The starting design was a 68-residue minibinder that laid its strands and C-terminal tail against a largely β-sheet surface of its target, immunity protein 50 of a polymorphic toxin system from Burkholderiales.

Target sequence: MTLSYLDFDYSEDYEGAGTFDAMASVSPQQWPALQSEVAQVLTWCQQQFPQGPAPLEDGGDWDYDLQGSEETVAPLALQFNAATGAIERRAGAPGAPRITLTLSVSGSPSFCQALRSAFDLS

Starting binder sequence: MYVMIKIFAYDKDGNYMEVYRDVVYLPYGWSGDEKAEKIEEIAEEAIEELRKEGYVPFEVFVLAPKEH

All structures and outcomes described here were computed rather than measured, with each edit judged from the predicted interface.

At the centre, the binder's Lys6 formed salt bridges with target Asp9 and Asp21, while its Arg21 paired with the same Asp21 and hydrogen-bonded to target Ser104. Binder Leu63 and Pro65 lay against target Met23, and the tail from Lys66 to His68 made backbone hydrogen bonds to target Met23 and Ser25. Further out, binder residues 15 to 17 met target Tyr14, and binder Tyr25 and Tyr28 reached target Glu71 and Val73, respectively.

## Variant 1: N15R/V56S

N15R/V56S outperformed the starting design in silico and became the working design. On the binder's second strand, Arg15 rested against target Tyr14, as asparagine had, while position 56 had no lasting target contact in either form. The longer arginine may have covered the aromatic ring better, but neither edit was tested alone.

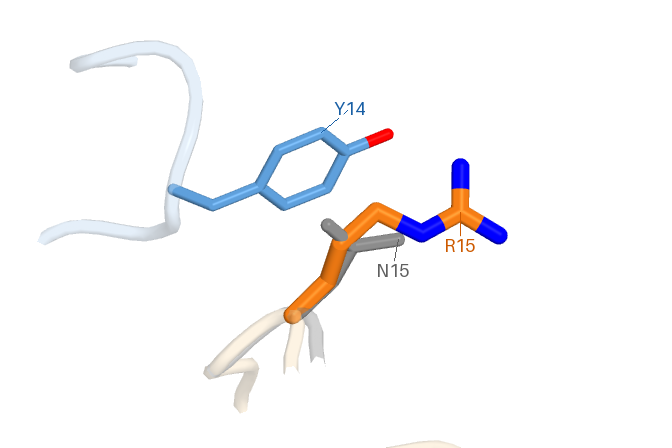
N15R beside target Tyr14, with the old side chain in gray, the new one in orange and the target in blue. Dashes in these pictures mark polar contacts in a single prediction; the discussion ignores those that don't recur across predictions.

## Variant 2: K66M/E67K

K66M/E67K brought a large predicted loss. The binder's tail had been held by backbone bonds from Lys66 and by Glu67, which engaged target Ser25 and Arg98, but the variant could not be placed reliably. A lysine facing that arginine may have turned attraction into repulsion.

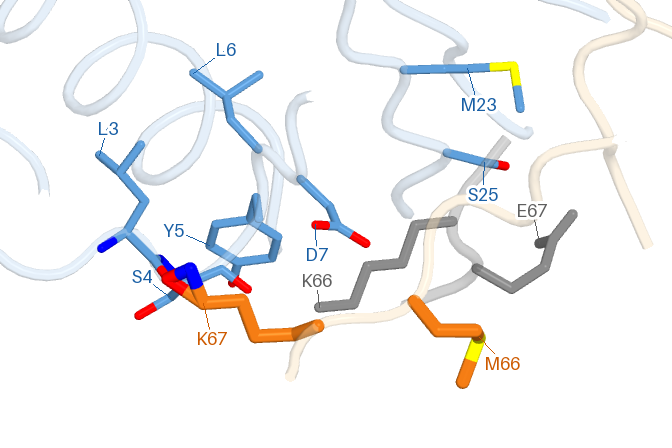
K66M/E67K with target residues including Tyr5, Asp7, Met23 and Ser25.

## Variant 3: E18F/E67D

E18F/E67D was computed to be strongly unfavorable. Binder Phe18 removed a like charge near target Asp21 but only grazed target Thr19. Asp67, presumably too short, lost glutamate's hydrogen bond to target Ser25 and salt bridge to target Arg98. Elsewhere, binder Lys6 gained a hydrogen bond to target Ser11, while Met17 left target Tyr14.

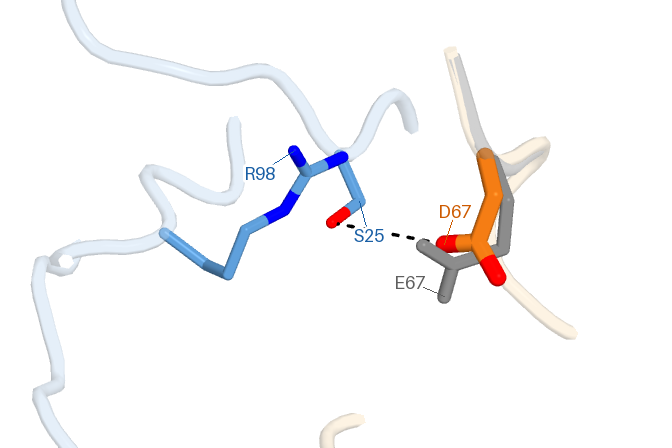
E67D near target Ser25 and Arg98.

## Variant 4: L63I/K66Y

With L63I/K66Y, the design was expected to be a much weaker binder. Leu63, on the binder's third strand, had covered target Asp21 and Met23, and Lys66 had paired with the target backbone. No dependable arrangement emerged afterwards, so a poor fit of the β-branched isoleucine or bulky tyrosine remained conjecture.

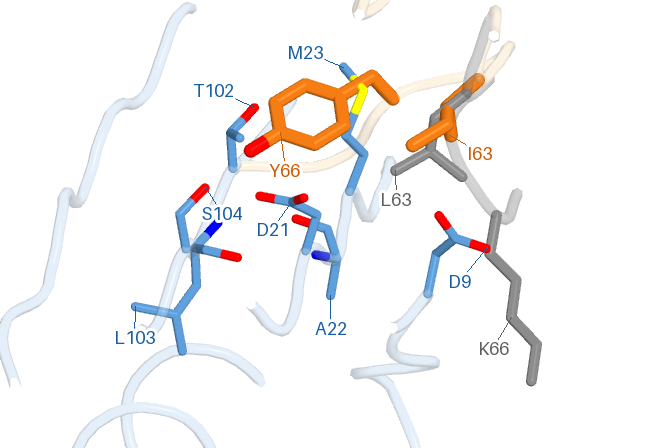
L63I/K66Y laid onto the earlier design's pose, near target Asp9, Asp21, Ala22 and Met23.

## Variant 5: K6Y/R15D

The predicted effect of K6Y/R15D was strongly negative. The edits removed the charge that bridged target Asp9 and Asp21 and replaced the arginine beside target Tyr14, leaving the binding mode uncertain. Losing two positive charges and adding a negative one plausibly suited this acidic surface poorly.

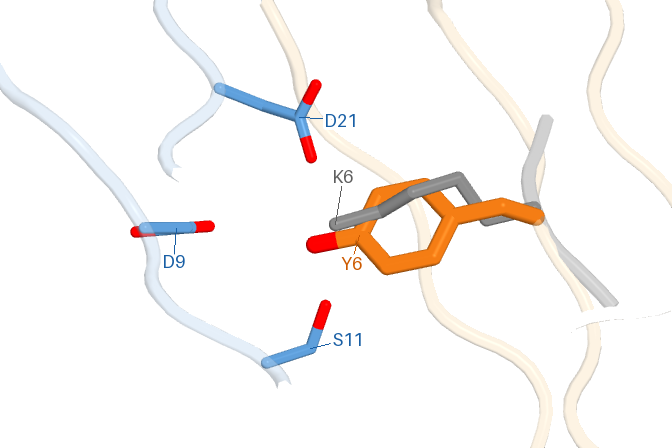
K6Y with target Asp9, Ser11 and Asp21.

## Variant 6: M1R/P65Q

M1R/P65Q underperformed the working design by a wide margin in silico. Binder Met1 had only brushed target Glu71, whereas Pro65 had sat against target Met23. The variant's placement was unresolved, perhaps because glutamine lacked the ring with which proline stiffened the start of the tail.

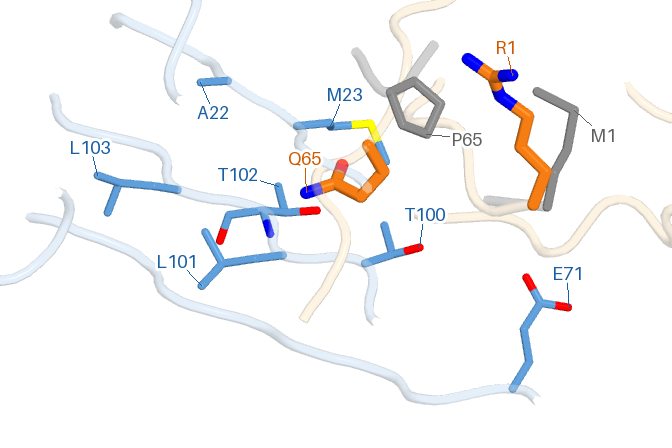
M1R/P65Q overlaid on the earlier design's pose, with target Met23, Glu71 and Thr100 among the residues drawn.

## Variant 7: R15V/P65H

For R15V/P65H, the predicted loss was large. Both replaced binder residues had touched the target, Arg15 at its Tyr14 and Pro65 at its Met23, and no trustworthy complex was obtained without them. This again suggested a role for proline, although the valine could also have contributed.

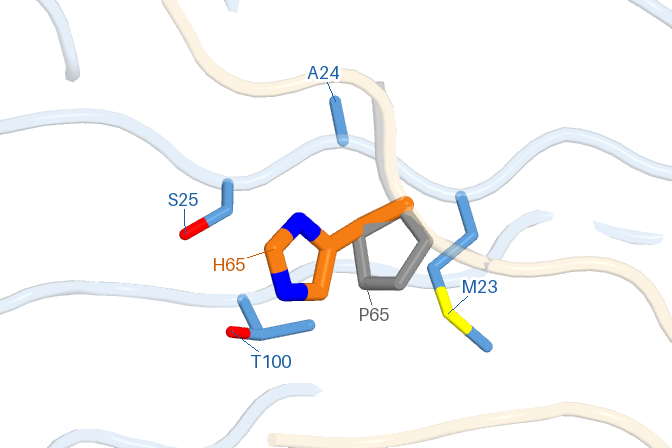
P65H with target Met23, Ala24, Ser25 and Thr100.

## Variant 8: D13L/E67V

D13L/E67V gave a predicted gain, and both edits were carried forward. Binder loop position 13 had no persistent target contact before or after. Val67 only skimmed target Ser25 and Arg98, giving up glutamate's hydrogen bond and salt bridge. Those bonds were therefore dispensable here, and their loss alone was unlikely to explain variants 2 and 3. The contacts did not account for the gain.

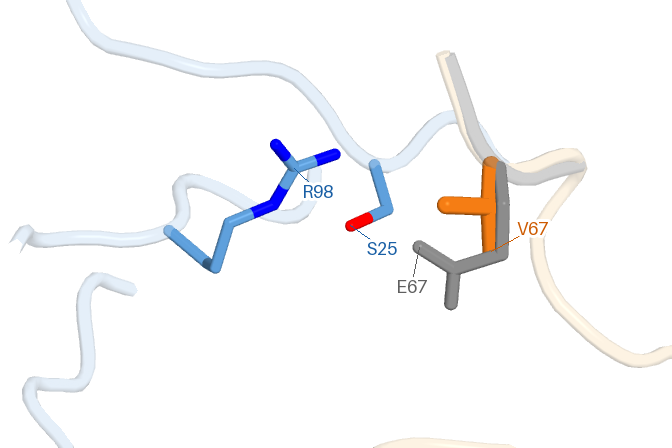
E67V beside target Ser25 and Arg98.

## Variant 9: V23I/Y28P

V23I/Y28P was computed to be favorable and joined the working design. Binder Val23 had scarcely reached target Met23 and Thr102, whereas isoleucine, one carbon larger, settled against that threonine. In the nearby binder loop, Pro28 kept tyrosine's contact with target Val73. Better filling, a stiffer loop or both may have helped.

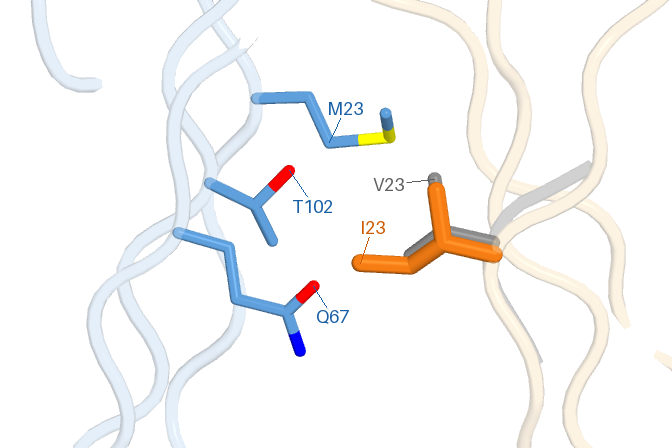
V23I with target Met23, Gln67 and Thr102.

## Variant 10: M4I/V67L

M4I/V67L had a strongly negative predicted effect. On the binder's first strand, Met4 had lain against target Asp21, but Ile4 met target Met23 and Thr102 instead. Binder Leu63 exchanged target Ala22 and Met23 for Asp9, while Leu67 made only marginal contact. The branched isoleucine may have disturbed the central packing.

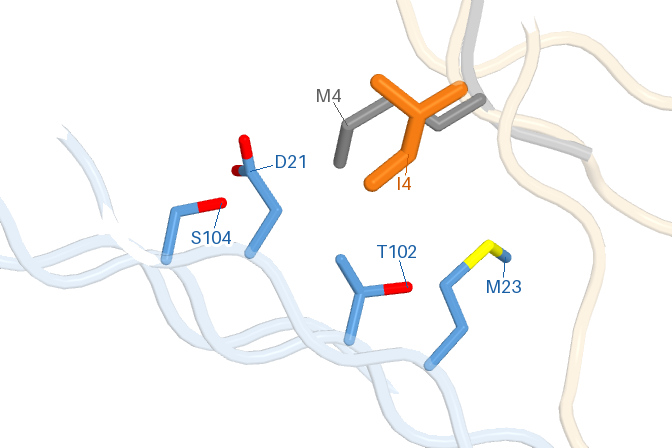
M4I among target Asp21, Met23, Thr102 and Ser104.

## Variant 11: Y2D/F61S

The Y2D/F61S variant was expected to be a stronger binder and became the working design. Binder Tyr2 had leaned on target Ser69 and Thr100, whereas Asp2 hydrogen-bonded to that serine. Binder Ser61 lightly touched target Asp9, where phenylalanine had made no stable contact. Pairing a carboxylate with a hydroxyl was a plausible benefit, though the edits were not separated.

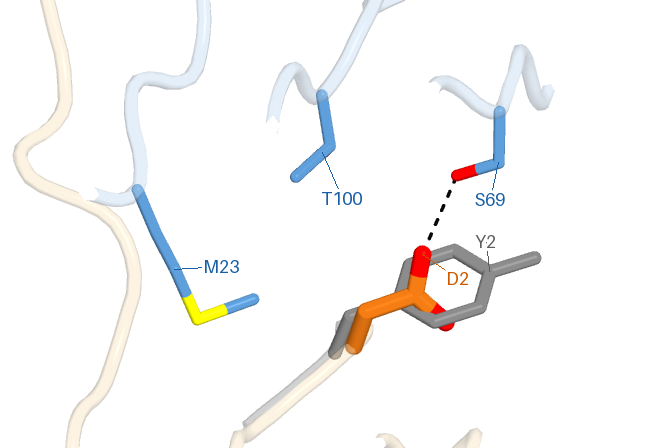
Y2D with target Met23, Ser69 and Thr100.

## Variant 12: R15I/P65Y

R15I/P65Y underperformed severely in silico. Binder Arg15 had adjoined target Tyr14, and Pro65 had fitted against target Met23 and Thr100, but the new complex was too uncertain to interpret. Glutamine, histidine and tyrosine at position 65 had now all accompanied such uncertainty, consistent with a need for a compact, rigid residue.

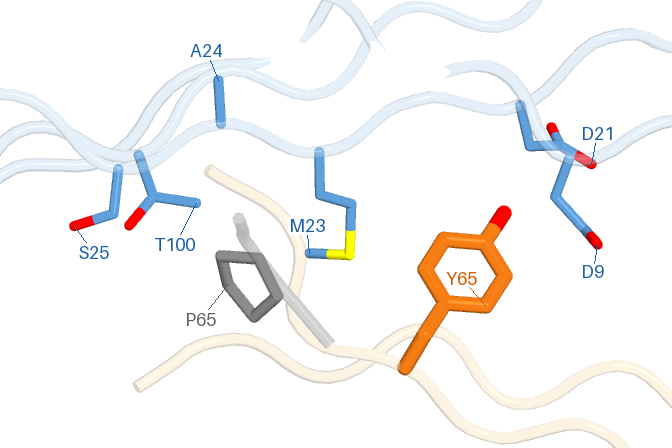
P65Y superposed on the earlier design's pose, near target Met23, Ala24, Ser25 and Thr100.

## Variant 13: P28F/L63F

P28F/L63F produced a predicted loss. Both binder phenylalanines retained their predecessors' partners: target Val73 for position 28, and target Asp9, Asp21, Ala22 and Met23 for position 63. However, binder Lys6 no longer pressed against target Asp21, hinting that the larger ring crowded the centre.

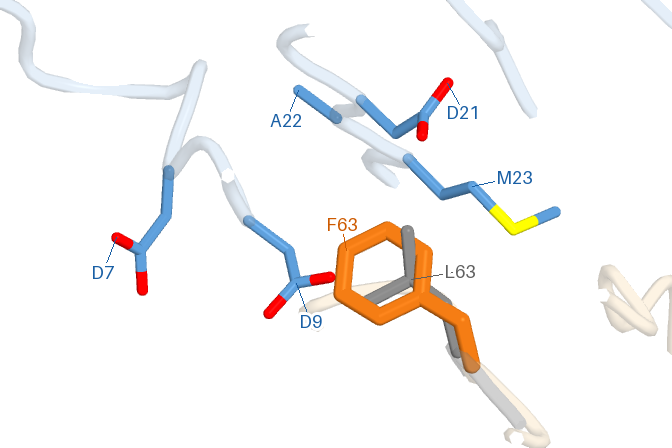
L63F with target Asp7, Asp9, Asp21, Ala22 and Met23.

## Variant 14: Y16V/K66R

Y16V/K66R was computed to be unfavorable. Both binder positions kept their backbone hydrogen bonds, and Arg66 added a salt bridge to target Asp7, but binder Lys6 lost its close packing with target Asp21. The extra charge pair apparently did not offset that shift or the removal of the tyrosine ring.

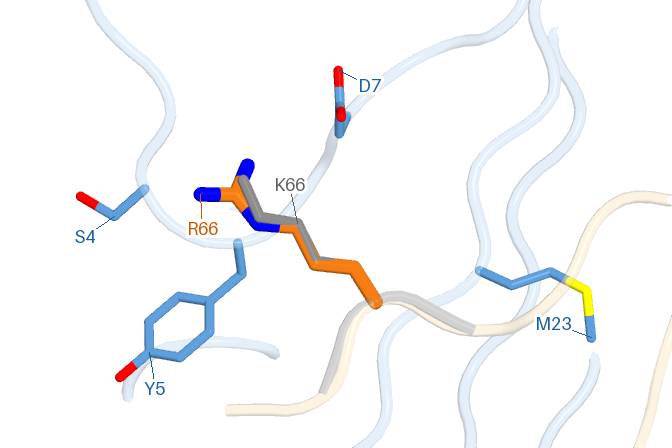
K66R near target Ser4, Tyr5, Asp7 and Met23.

## Variant 15: M17N/H68I

The predicted effect of M17N/H68I was negative. Binder Asn17 still met target Tyr14. Ile68 preserved the backbone bonds and additionally reached target Gln30, but lacked histidine's hydrogen bond to the backbone of target Tyr5. That bond may have mattered more than the added contacts, which also linked binder Pro65 and Lys66 to target Ala24 and Ser4, respectively.

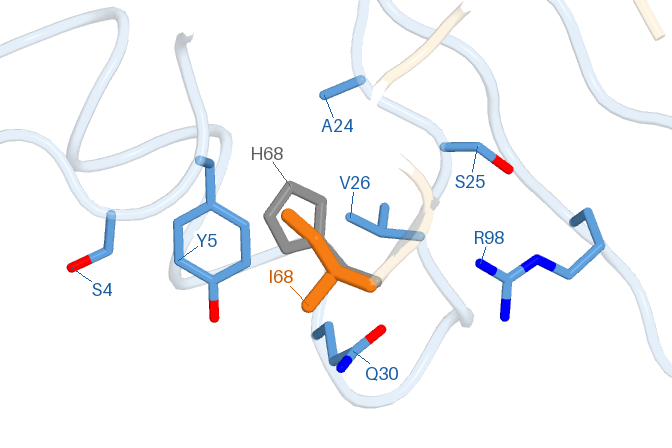
H68I with target residues including Tyr5, Ser25, Val26, Gln30 and Arg98.

## Variant 16: R15F/H68E

R15F/H68E was expected to weaken binding greatly. The edits replaced the arginine at target Tyr14 and the histidine nestled against target Tyr5 and Val26, and the binder's position became ill defined. A carboxylate may have been a poor match for those largely nonpolar neighbours of the tail.

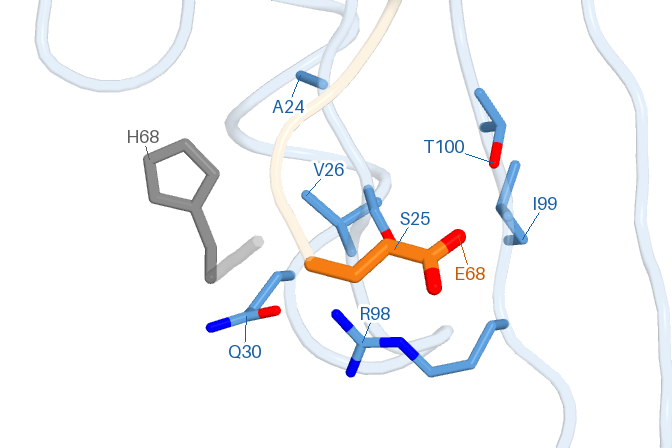
H68E laid onto the earlier design's pose, near target Ser25, Val26, Gln30 and Arg98.

## Variant 17: M4Y/Y16F

M4Y/Y16F led to a large predicted loss. Binder Met4 had contacted target Asp21, and Tyr16 had bonded to target Tyr14 through its backbone; the variant yielded no credible placement. Because phenylalanine could make the same backbone bond, crowding by Tyr4 seemed the likelier, though unproven, cause.

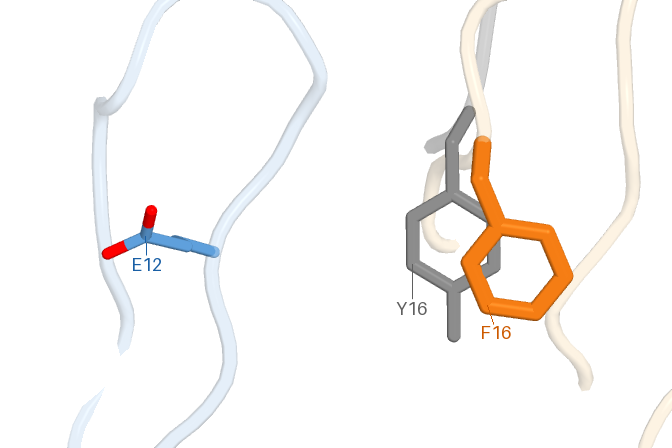
Y16F overlaid on the earlier design's pose, with target Glu12.

## Variant 18: F8L/R15I

F8L/R15I was computed to be highly unfavorable. Binder Leu8 did not maintain phenylalanine's contact with target Ser11, and although Ile15 still touched target Tyr14, binder Met17 no longer did. The shorter side chains may together have loosened this edge of the interface.

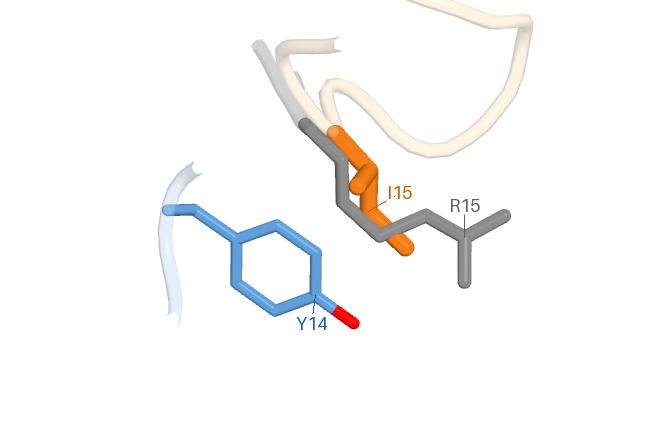
R15I beside target Tyr14.

## The final design and the target's preferences

The best design overall was variant 11, which carried Y2D/D13L/N15R/V23I/Y28P/V56S/F61S/E67V. It far outperformed the start in silico, and its interface was predicted with confidence.

Final binder sequence: MDVMIKIFAYDKLGRYMEVYRDIVYLPPGWSGDEKAEKIEEIAEEAIEELRKEGYSPFEVSVLAPKVH

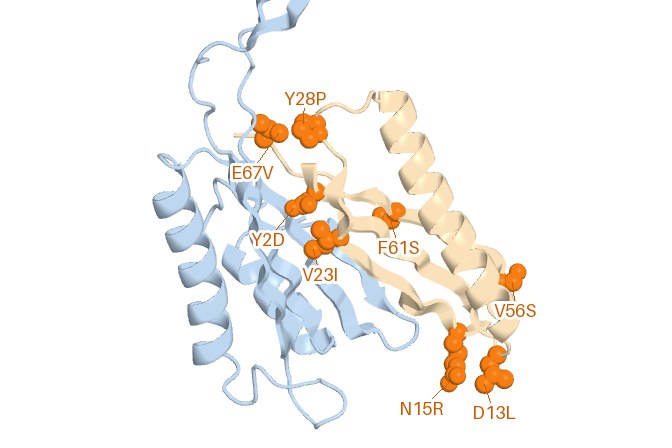
The whole final complex, with the target in pale blue, the binder in pale orange and side chains that differ from the start as orange spheres.

Because edits came in pairs, preferences at single positions remained inferences. The predictions favored a positively charged binder centre, with Lys6 bridging target Asp9 and Asp21, supported by the untested Arg21. Around it they favored moderately sized hydrophobic residues at binder Met4, Ile23 and Leu63. In the tail, they favored a rigid Pro65, followed by Lys66 and His68 pairing with the target backbone, while position 67 needed no salt bridge. At the edges, the preferred binder set aromatic Phe8 against target Ser11, the long Arg15 and Met17 against target Tyr14, and a hydrogen-bond acceptor, Asp2, at target Ser69.

The predictions argued against replacing binder Pro65 or His68, removing positive charge at positions 6, 15 or 66, and placing aromatic or β-branched residues at positions 4 and 63. Preserving the central packing and the tail's existing fit was favored over simply adding contacts.